# Tuning a nanobody against a Serinicoccus protein

This mostly helical site posed a problem of mixed chemistry. Acidic side chains lay near arginines, with aromatic and aliphatic groups alongside, so a binder had to accommodate both kinds of charge as well as nonpolar surface. The target was a protein-tyrosine-phosphatase-like N-terminal domain-containing protein from Serinicoccus, possibly just one domain of it.

Target sequence: MSVTAPAAVTAVVDELVTVFEGVFTRAEVAFVVEDSWQDLQSHSRTPHFLTALLRKDARDRLTQMAHYRGLR

Starting nanobody: QGQLVESGGGLVQPGGSLRLSCADAGSFTIFATSAWYRQAPGKERELVARITSDGRTSYADFVKGRFTISRDNAKSTLYLQMNSLKPEDTAMYYCARRELLSGEVVTYWGQGTRVTVSA

Structure prediction before any mutation:
């Protein structure tokens, strides 16, 4: 079953909120996931892999941002 | 506040080039993405290019390598270099910044700069 854009975004946000608990708020996680979804929508021709690509892109970005925040 | 002011539009012949600028007096934040949109008469506003706070760029398919988005953080300025311009690129061009502010996503829009491509 294909996951639609809203469902894919929500599922990845729910997962990454847990991964980054104590580091980022849900709003911060959601911002990055939604932003990554917009990028993927403009480039991808392979919709059945979009959720996995979204998860990876958003997680990589949040990991980089966590390093930046840790220097504060 | 986050006021955006575009400049650099004008009349250009097909095949020509223009560089659009967007002065963005808003502060830099890691939870922000800047973009250029365009709107031709009678059409919906459409995304042209995006750049994230960490420098990731993406482009609409119609750009086909002709445009380049960039940002100069020291000058708080967003650019769109447009090359190989075509008549179908004629539109109002808007810069925008989408950012997380106090737990809410806010989008700021400029007033637009007009680009006309004709012989």
């Amino acid at each position: 079953m294909s996951v639609t854009a809203p469902a894919a975004v929500t599922a990845v946000v729910d997962e990454l909120v847990t991964v980054f608990e104590g580091v980022f708020t849900r709003a911060e996680v959601a911002f990055v996931v939604e932003d990554s979804w917009q990028d993927l929508q403009s480039h991808s021709r392979t919709p059945h892999f979009l959720t996995a690509l979204l998860r990876k892109d958003a997680r990589d970005r949040l990991t980089q941002m966590a390093h930046y925040r840790g220097l504060r | 506040q986050g006021q955006l002011v575009e400049s650099g539009g004008g009349l250009v012949q097909p095949g020509g080039s223009l560089r659009l600028s967007c002065a963005d007096a808003g502060s830099f934040t890691i939870f922000a993405t800047s973009a250029w949109y365009r709107q031709a008469p009678g059409k919906e506003r459409e995304l042209v290019a995006r750049i994230t706070s960490d420098g990731r760029t993406s482009y609409a398919d119609f750009v086909k390598g002709r445009f380049t988005i960039s940002r100069d953080n020291a000058k708080s300025t967003l650019y769109l270099q447009m090359n190989s311009l075509k008549p179908e690129d004629t539109a109002m061009y808007y810069c925008a910044r989408r950012e997380l502010l106090s737990g809410e996503v806010v989008t700021y829009w400029g007033q637009g700069t007009r680009v006309t491509v004709s012989a």

All structures and binding effects here were predicted by a model, and experiments might show otherwise. Each round tested one binder substitution against the baseline, the best design up to that point.

## Round 1: R50Y

Binder R50, in CDR2, formed salt bridges with target D35 and D39 and a hydrogen bond to the D35 backbone. Predicted affinity decreased with R50Y. The variant could not be placed reliably on the target, but losing a positive charge beside two carboxylates was a plausible cause.

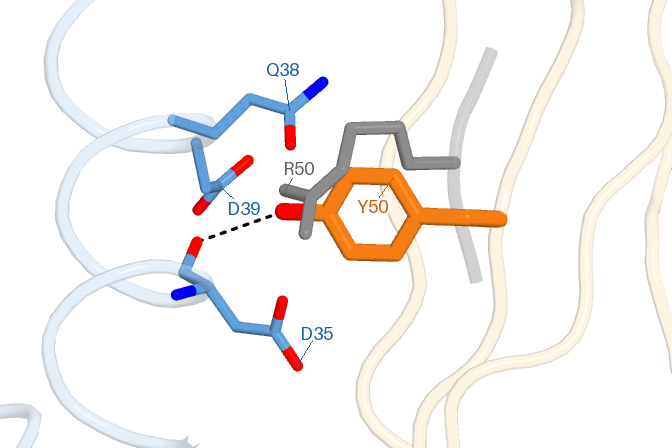
R50Y, with the old side chain gray, the new one orange, and target D35, Q38 and D39 blue. Only one of the repeated predictions is pictured each time, with dashes for its possible hydrogen bonds; the description keeps to bonds found in a majority of the models.

## Round 2: V105T

V105T added a hydroxyl to CDR3, where valine had only grazed target F31. Predicted affinity held steady, and the baseline was kept. Threonine rested against that ring, its similar branched shape perhaps making the two residues interchangeable.

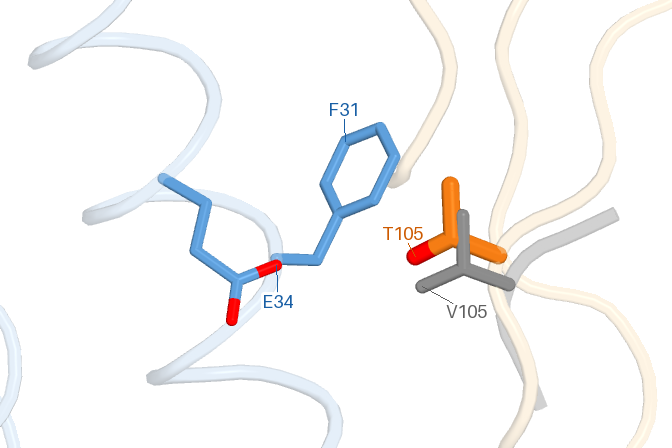
V105T beside target F31 and E34.

## Round 3: R50H

R50H put an imidazole in place of the arginine bridging target D35 and D39. The modelled interface deteriorated, and no dependable binding geometry emerged. Histidine, shorter and mostly uncharged at neutral pH, probably could not replace those salt bridges.

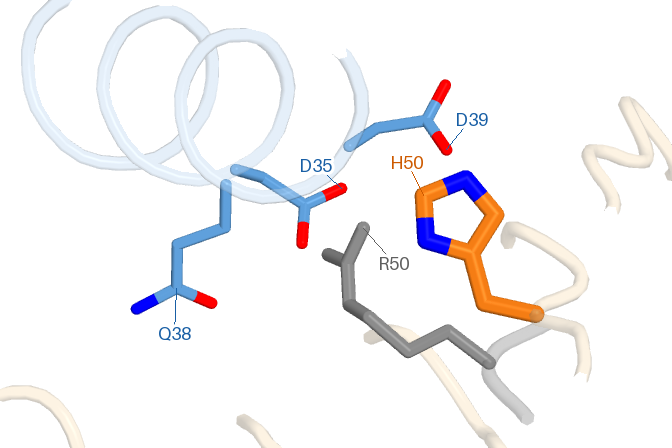
R50H with target D35, Q38 and D39.

## Round 4: F28Y

In CDR1, F28Y added a hydroxyl to a ring that had no consistent target contact. The modelled interface was essentially unchanged. Tyrosine also found no partner, which likely explained the indifference.

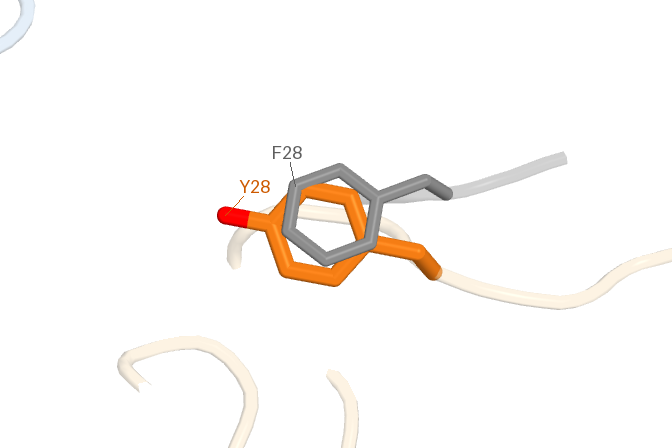
F28Y, with no target residue near enough to draw.

## Round 5: S58R

Binder S58, in CDR2, hydrogen-bonded to target D39. The substitution S58R was expected to reduce affinity. Arginine only brushed target Q38 and S42, and binder T33 lost its packing against target D35. Despite its complementary charge, the long side chain apparently could not reproduce serine's short-range bond.

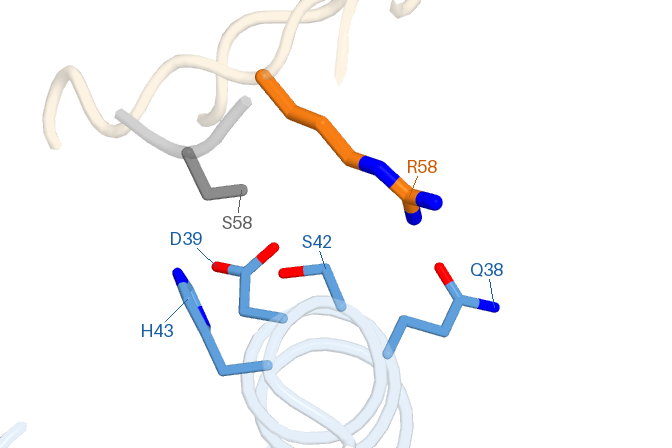
S58R among target Q38, D39, S42 and H43.

## Round 6: S53M

S53M lengthened a CDR2 residue that lay at the edge of contact with target M65. Predicted affinity stayed about level. Methionine made no persistent contact, suggesting that proximity to a nonpolar residue was not enough to produce packing.

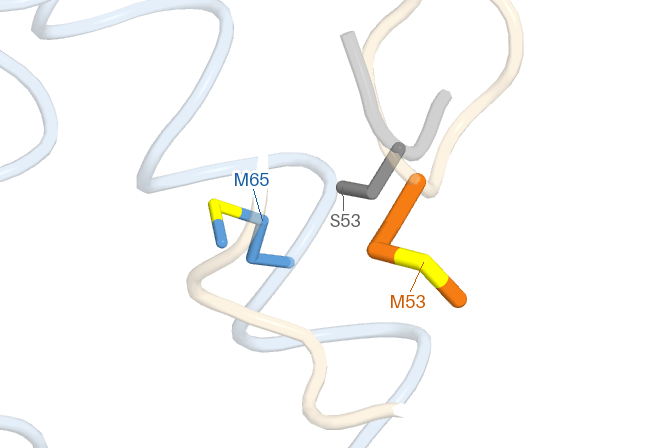
S53M near target M65.

## Round 7: F31N

Binder F31, in CDR1, nestled against target F24, E28, F31, V32 and M65. With F31N, predicted affinity decreased sharply. No reliable arrangement was obtained, though a small polar amide was presumably a poor replacement for a ring in this largely hydrophobic pocket.

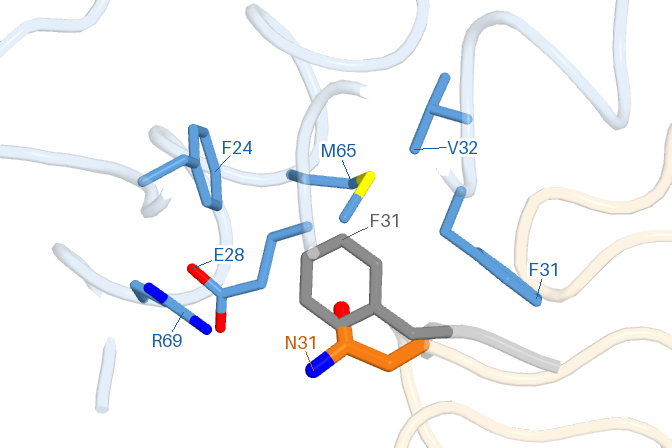
F31N with target F24, E28, F31, V32, M65 and R69.

## Round 8: T33Y

T33Y enlarged a CDR1 residue that both packed against and hydrogen-bonded to target D35. The modelled interface deteriorated. Tyrosine merely skimmed target F31, D35 and Q38. Binder R56 gained a salt bridge to target D39, but binder S58 lost its bond there, and binder R98 lost its hold on target F31 and D35. The bulky ring probably disturbed the surrounding network.

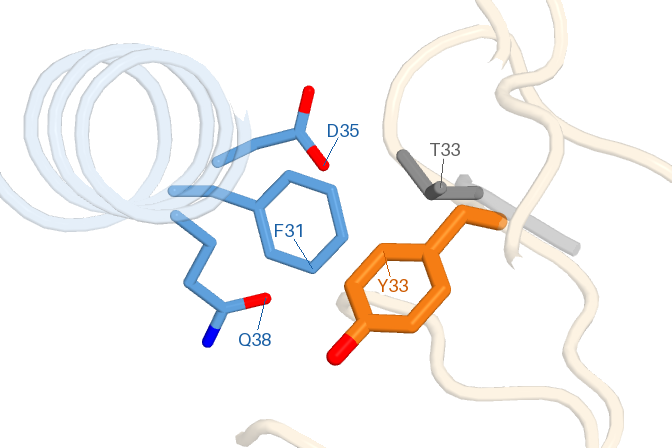
T33Y beside target F31, D35 and Q38.

## Round 9: S102D

Binder S102, in CDR3, had no regular partner on the target. S102D left predicted affinity much as it was. Although binder R50 gained a hydrogen bond to target Q38, the aspartate remained unengaged, so its charge probably mattered little.

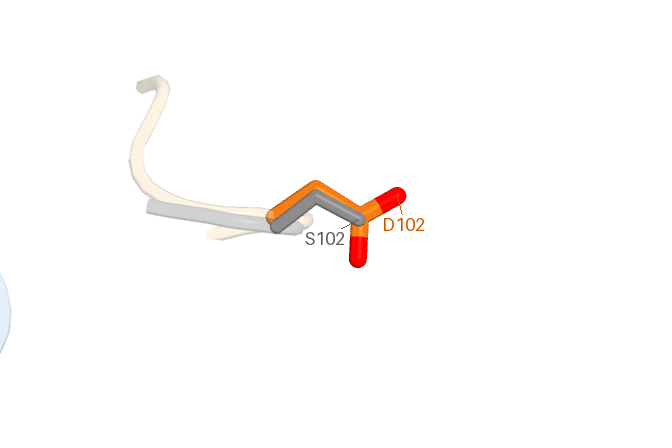
S102D, with no target residue within drawing range.

## Round 10: E99I

E99I removed a CDR3 charge that made glancing contact with target F31. The modelled interface neither improved nor deteriorated appreciably. Isoleucine touched that ring just as lightly, suggesting a peripheral position. The starting design remained the baseline.

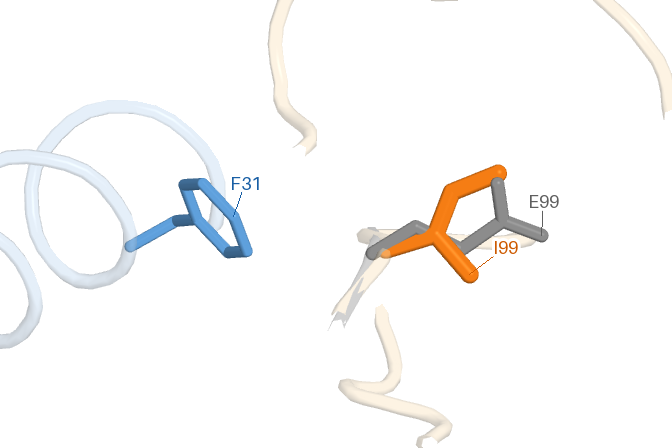
E99I near target F31.

## Round 11: F31K

F31K placed lysine where the binder's ring had met target F24, E28, F31, V32 and M65. This was expected to reduce affinity greatly. The complex could not be modelled with confidence; burying a charge while giving up aromatic packing was the likely difficulty.

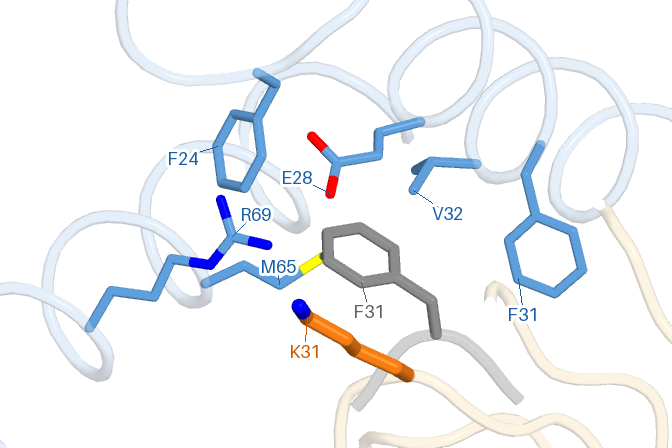
F31K with target F24, E28, F31, V32, M65 and R69.

## Round 12: D54L

Binder D54, in CDR2, scarcely reached target R61 and Q64. With D54L, predicted affinity increased substantially, and the variant became the baseline. Leucine packed against target Q64, M65 and Y68, probably burying nonpolar surface that aspartate had left unused. That apparently outweighed a new like-charge approach between binder R50 and target R61.

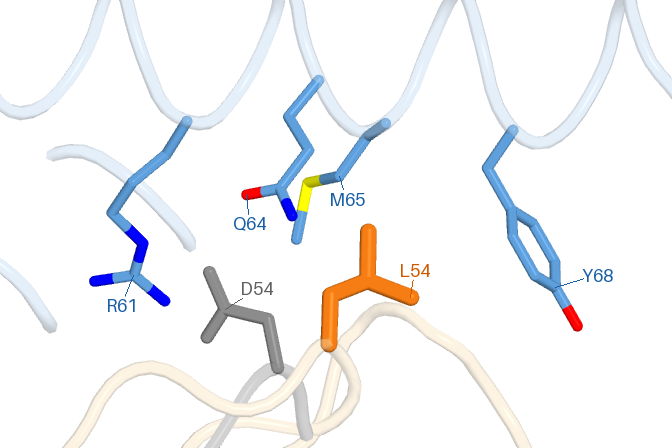
D54L among target R61, Q64, M65 and Y68.

## Round 13: S58D

In this baseline, binder S58 hydrogen-bonded to target D39 and leaned on target H43. S58D decreased predicted affinity. Aspartate packed against both, and it and binder D61 formed hydrogen bonds to target H43, while binder V105 lost packing against target F31. Repulsion from the carboxylate of target D39 likely outweighed the added bonds.

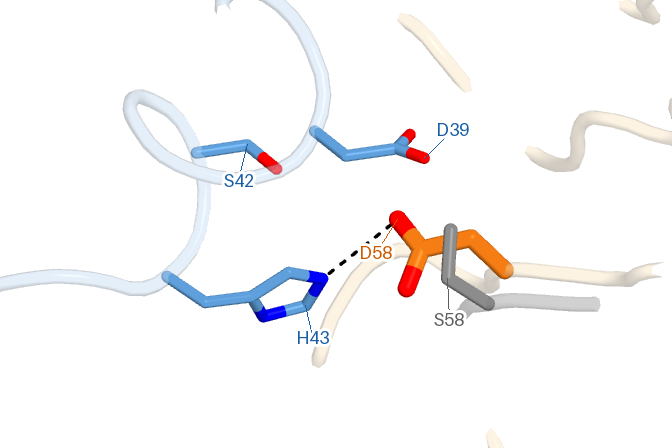
S58D beside target D39, S42 and H43.

## Round 14: L54A

L54A trimmed the leucine lying against target Q64, M65 and Y68 to a methyl group. The modelled interface deteriorated markedly. Alanine made no lasting contact, although binder R50 gained a hydrogen bond to target Q38. Leucine's advantage therefore seemed to depend on its nonpolar bulk, beyond the removal of aspartate's charge.

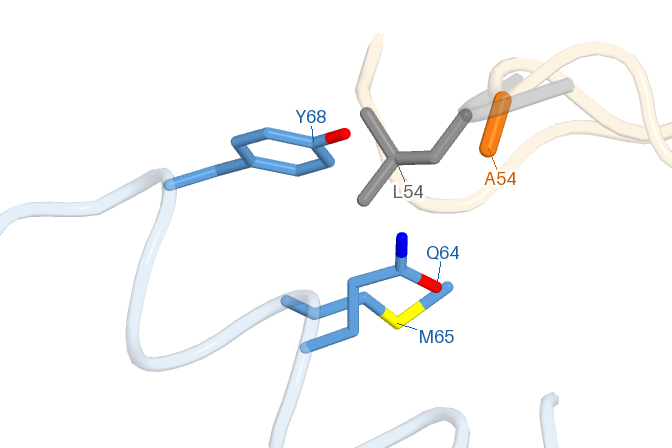
L54A with target Q64, M65 and Y68.

## Round 15: F31Y

F31Y added a hydroxyl to the binder ring seated among target F24, E28, F31, V32 and M65. A large decrease in predicted affinity followed. Tyrosine hydrogen-bonded to target E28 and R69 but no longer packed against target F24 and V32. Satisfying the hydroxyl may have drawn the ring away from more valuable hydrophobic contacts.

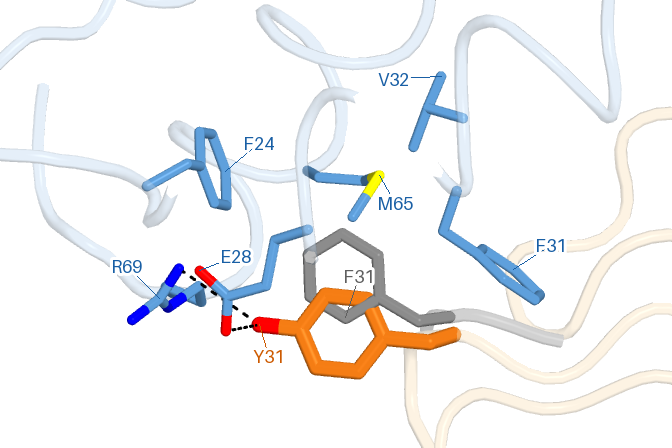
F31Y with target F24, E28, F31, V32, M65 and R69.

## Round 16: T52E

Binder T52, in CDR2, made only marginal contact with target D35 and R61. T52E was expected to enhance affinity and joined D54L in the baseline. Glutamate lay against target R61 and formed a salt bridge with it, while binder framework residue L47 gained packing against target S42. The ion pair probably outweighed both the nearby negative charges of target D35 and D57 and the loss of binder R50's bond to the target D35 backbone.

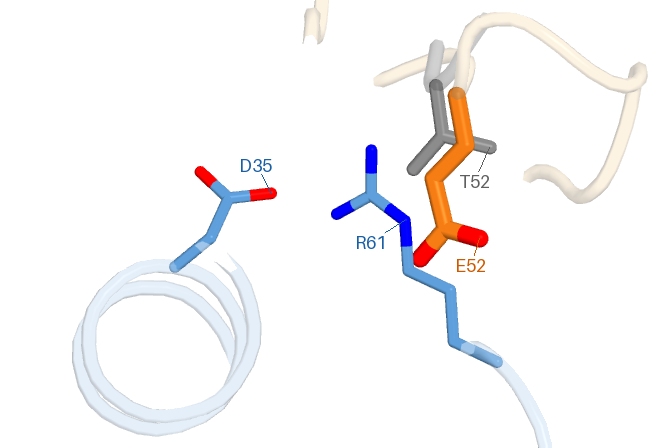
T52E with target D35 and R61.

## Round 17: A32I

A32I enlarged a CDR1 residue whose backbone hydrogen-bonded to target R61. Predicted affinity decreased. That bond was no longer seen, and isoleucine only grazed target F31. The branched side chain may have shifted the loop out of bonding position.

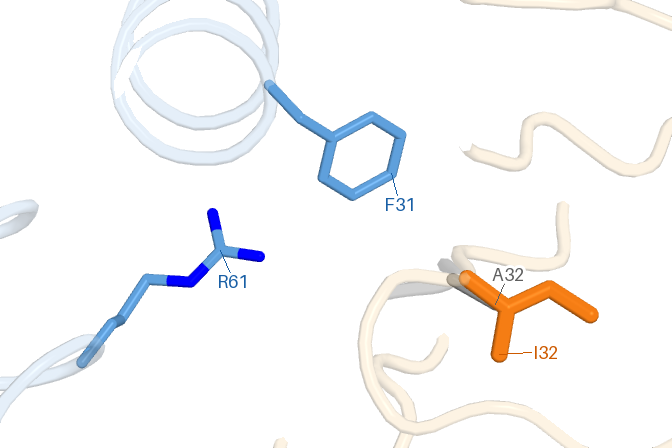
A32I near target F31 and R61.

## Round 18: R50F

R50F replaced the arginine that paired with target D35 and D39 and sat close to target R61. The modelled interface deteriorated severely. Phenylalanine packed against target D39 and R61, but the salt bridges vanished, as did binder I30's packing against target R69. New contacts from binder Y37 to target Q38, and from binder D61 to target H43 and S44, did not compensate. As with tyrosine and histidine, the missing charge seemed decisive.

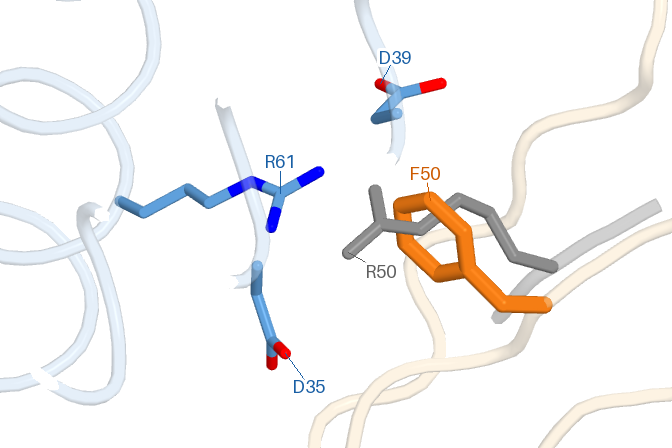
R50F beside target D35, D39 and R61.

## Round 19: S58V

S58V exchanged the serine bonded to target D39 for a branched, nonpolar residue. Predicted affinity decreased steeply. Valine hardly contacted target D39 or H43, and binder L47 lost its packing against target S42. Together with the arginine and aspartate results, this suggested a need for a small, neutral hydrogen-bond donor.

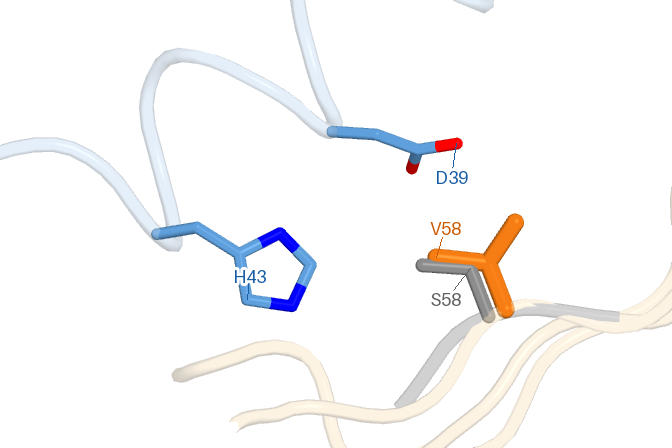
S58V with target D39 and H43.

## The best design and what the predictions favored

The best design carried D54L and T52E. Its interface was modelled with confidence and was greatly improved over the start.

Final nanobody: QGQLVESGGGLVQPGGSLRLSCADAGSFTIFATSAWYRQAPGKERELVARIESLGRTSYADFVKGRFTISRDNAKSTLYLQMNSLKPEDTAMYYCARRELLSGEVVTYWGQGTRVTVSA

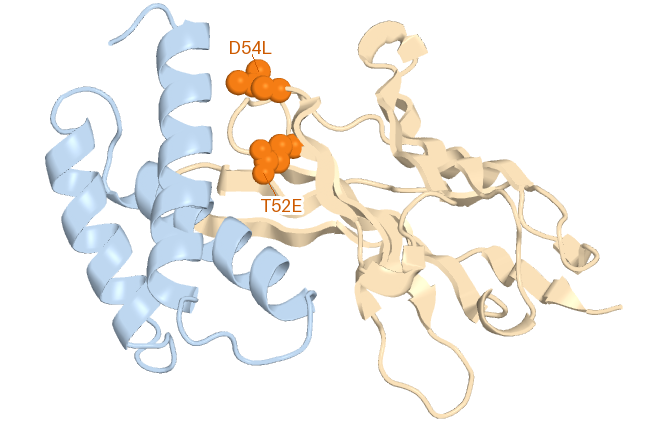
The final complex, with the target pale blue, the binder pale orange and the T52E and D54L side chains as orange spheres.

The predictions favored two hydrophobic anchors on the binder: phenylalanine at 31, reaching target F24 and V32, and leucine at 54, covering target Q64, M65 and Y68. They also favored locally matched charges, with binder R50 facing target D35 and D39, and binder E52 facing target R61. Compact residues suited the close hydrogen bonds at binder A32, T33 and S58. Binder I30, R56, Y59, R98 and L100 also contacted the target, but their preferences went untested.

The changes to avoid were polar groups at binder position 31, even a single hydroxyl, loss of the positive charge at 50, truncation at 54, added bulk at 32 or 33, and charged or nonpolar replacements at 58. The substitutions tried at 28, 53, 99, 102 and 105 made little difference. Predicted affinity increased where a weakly engaged CDR2 residue was given the reach and chemistry to meet its target neighbours.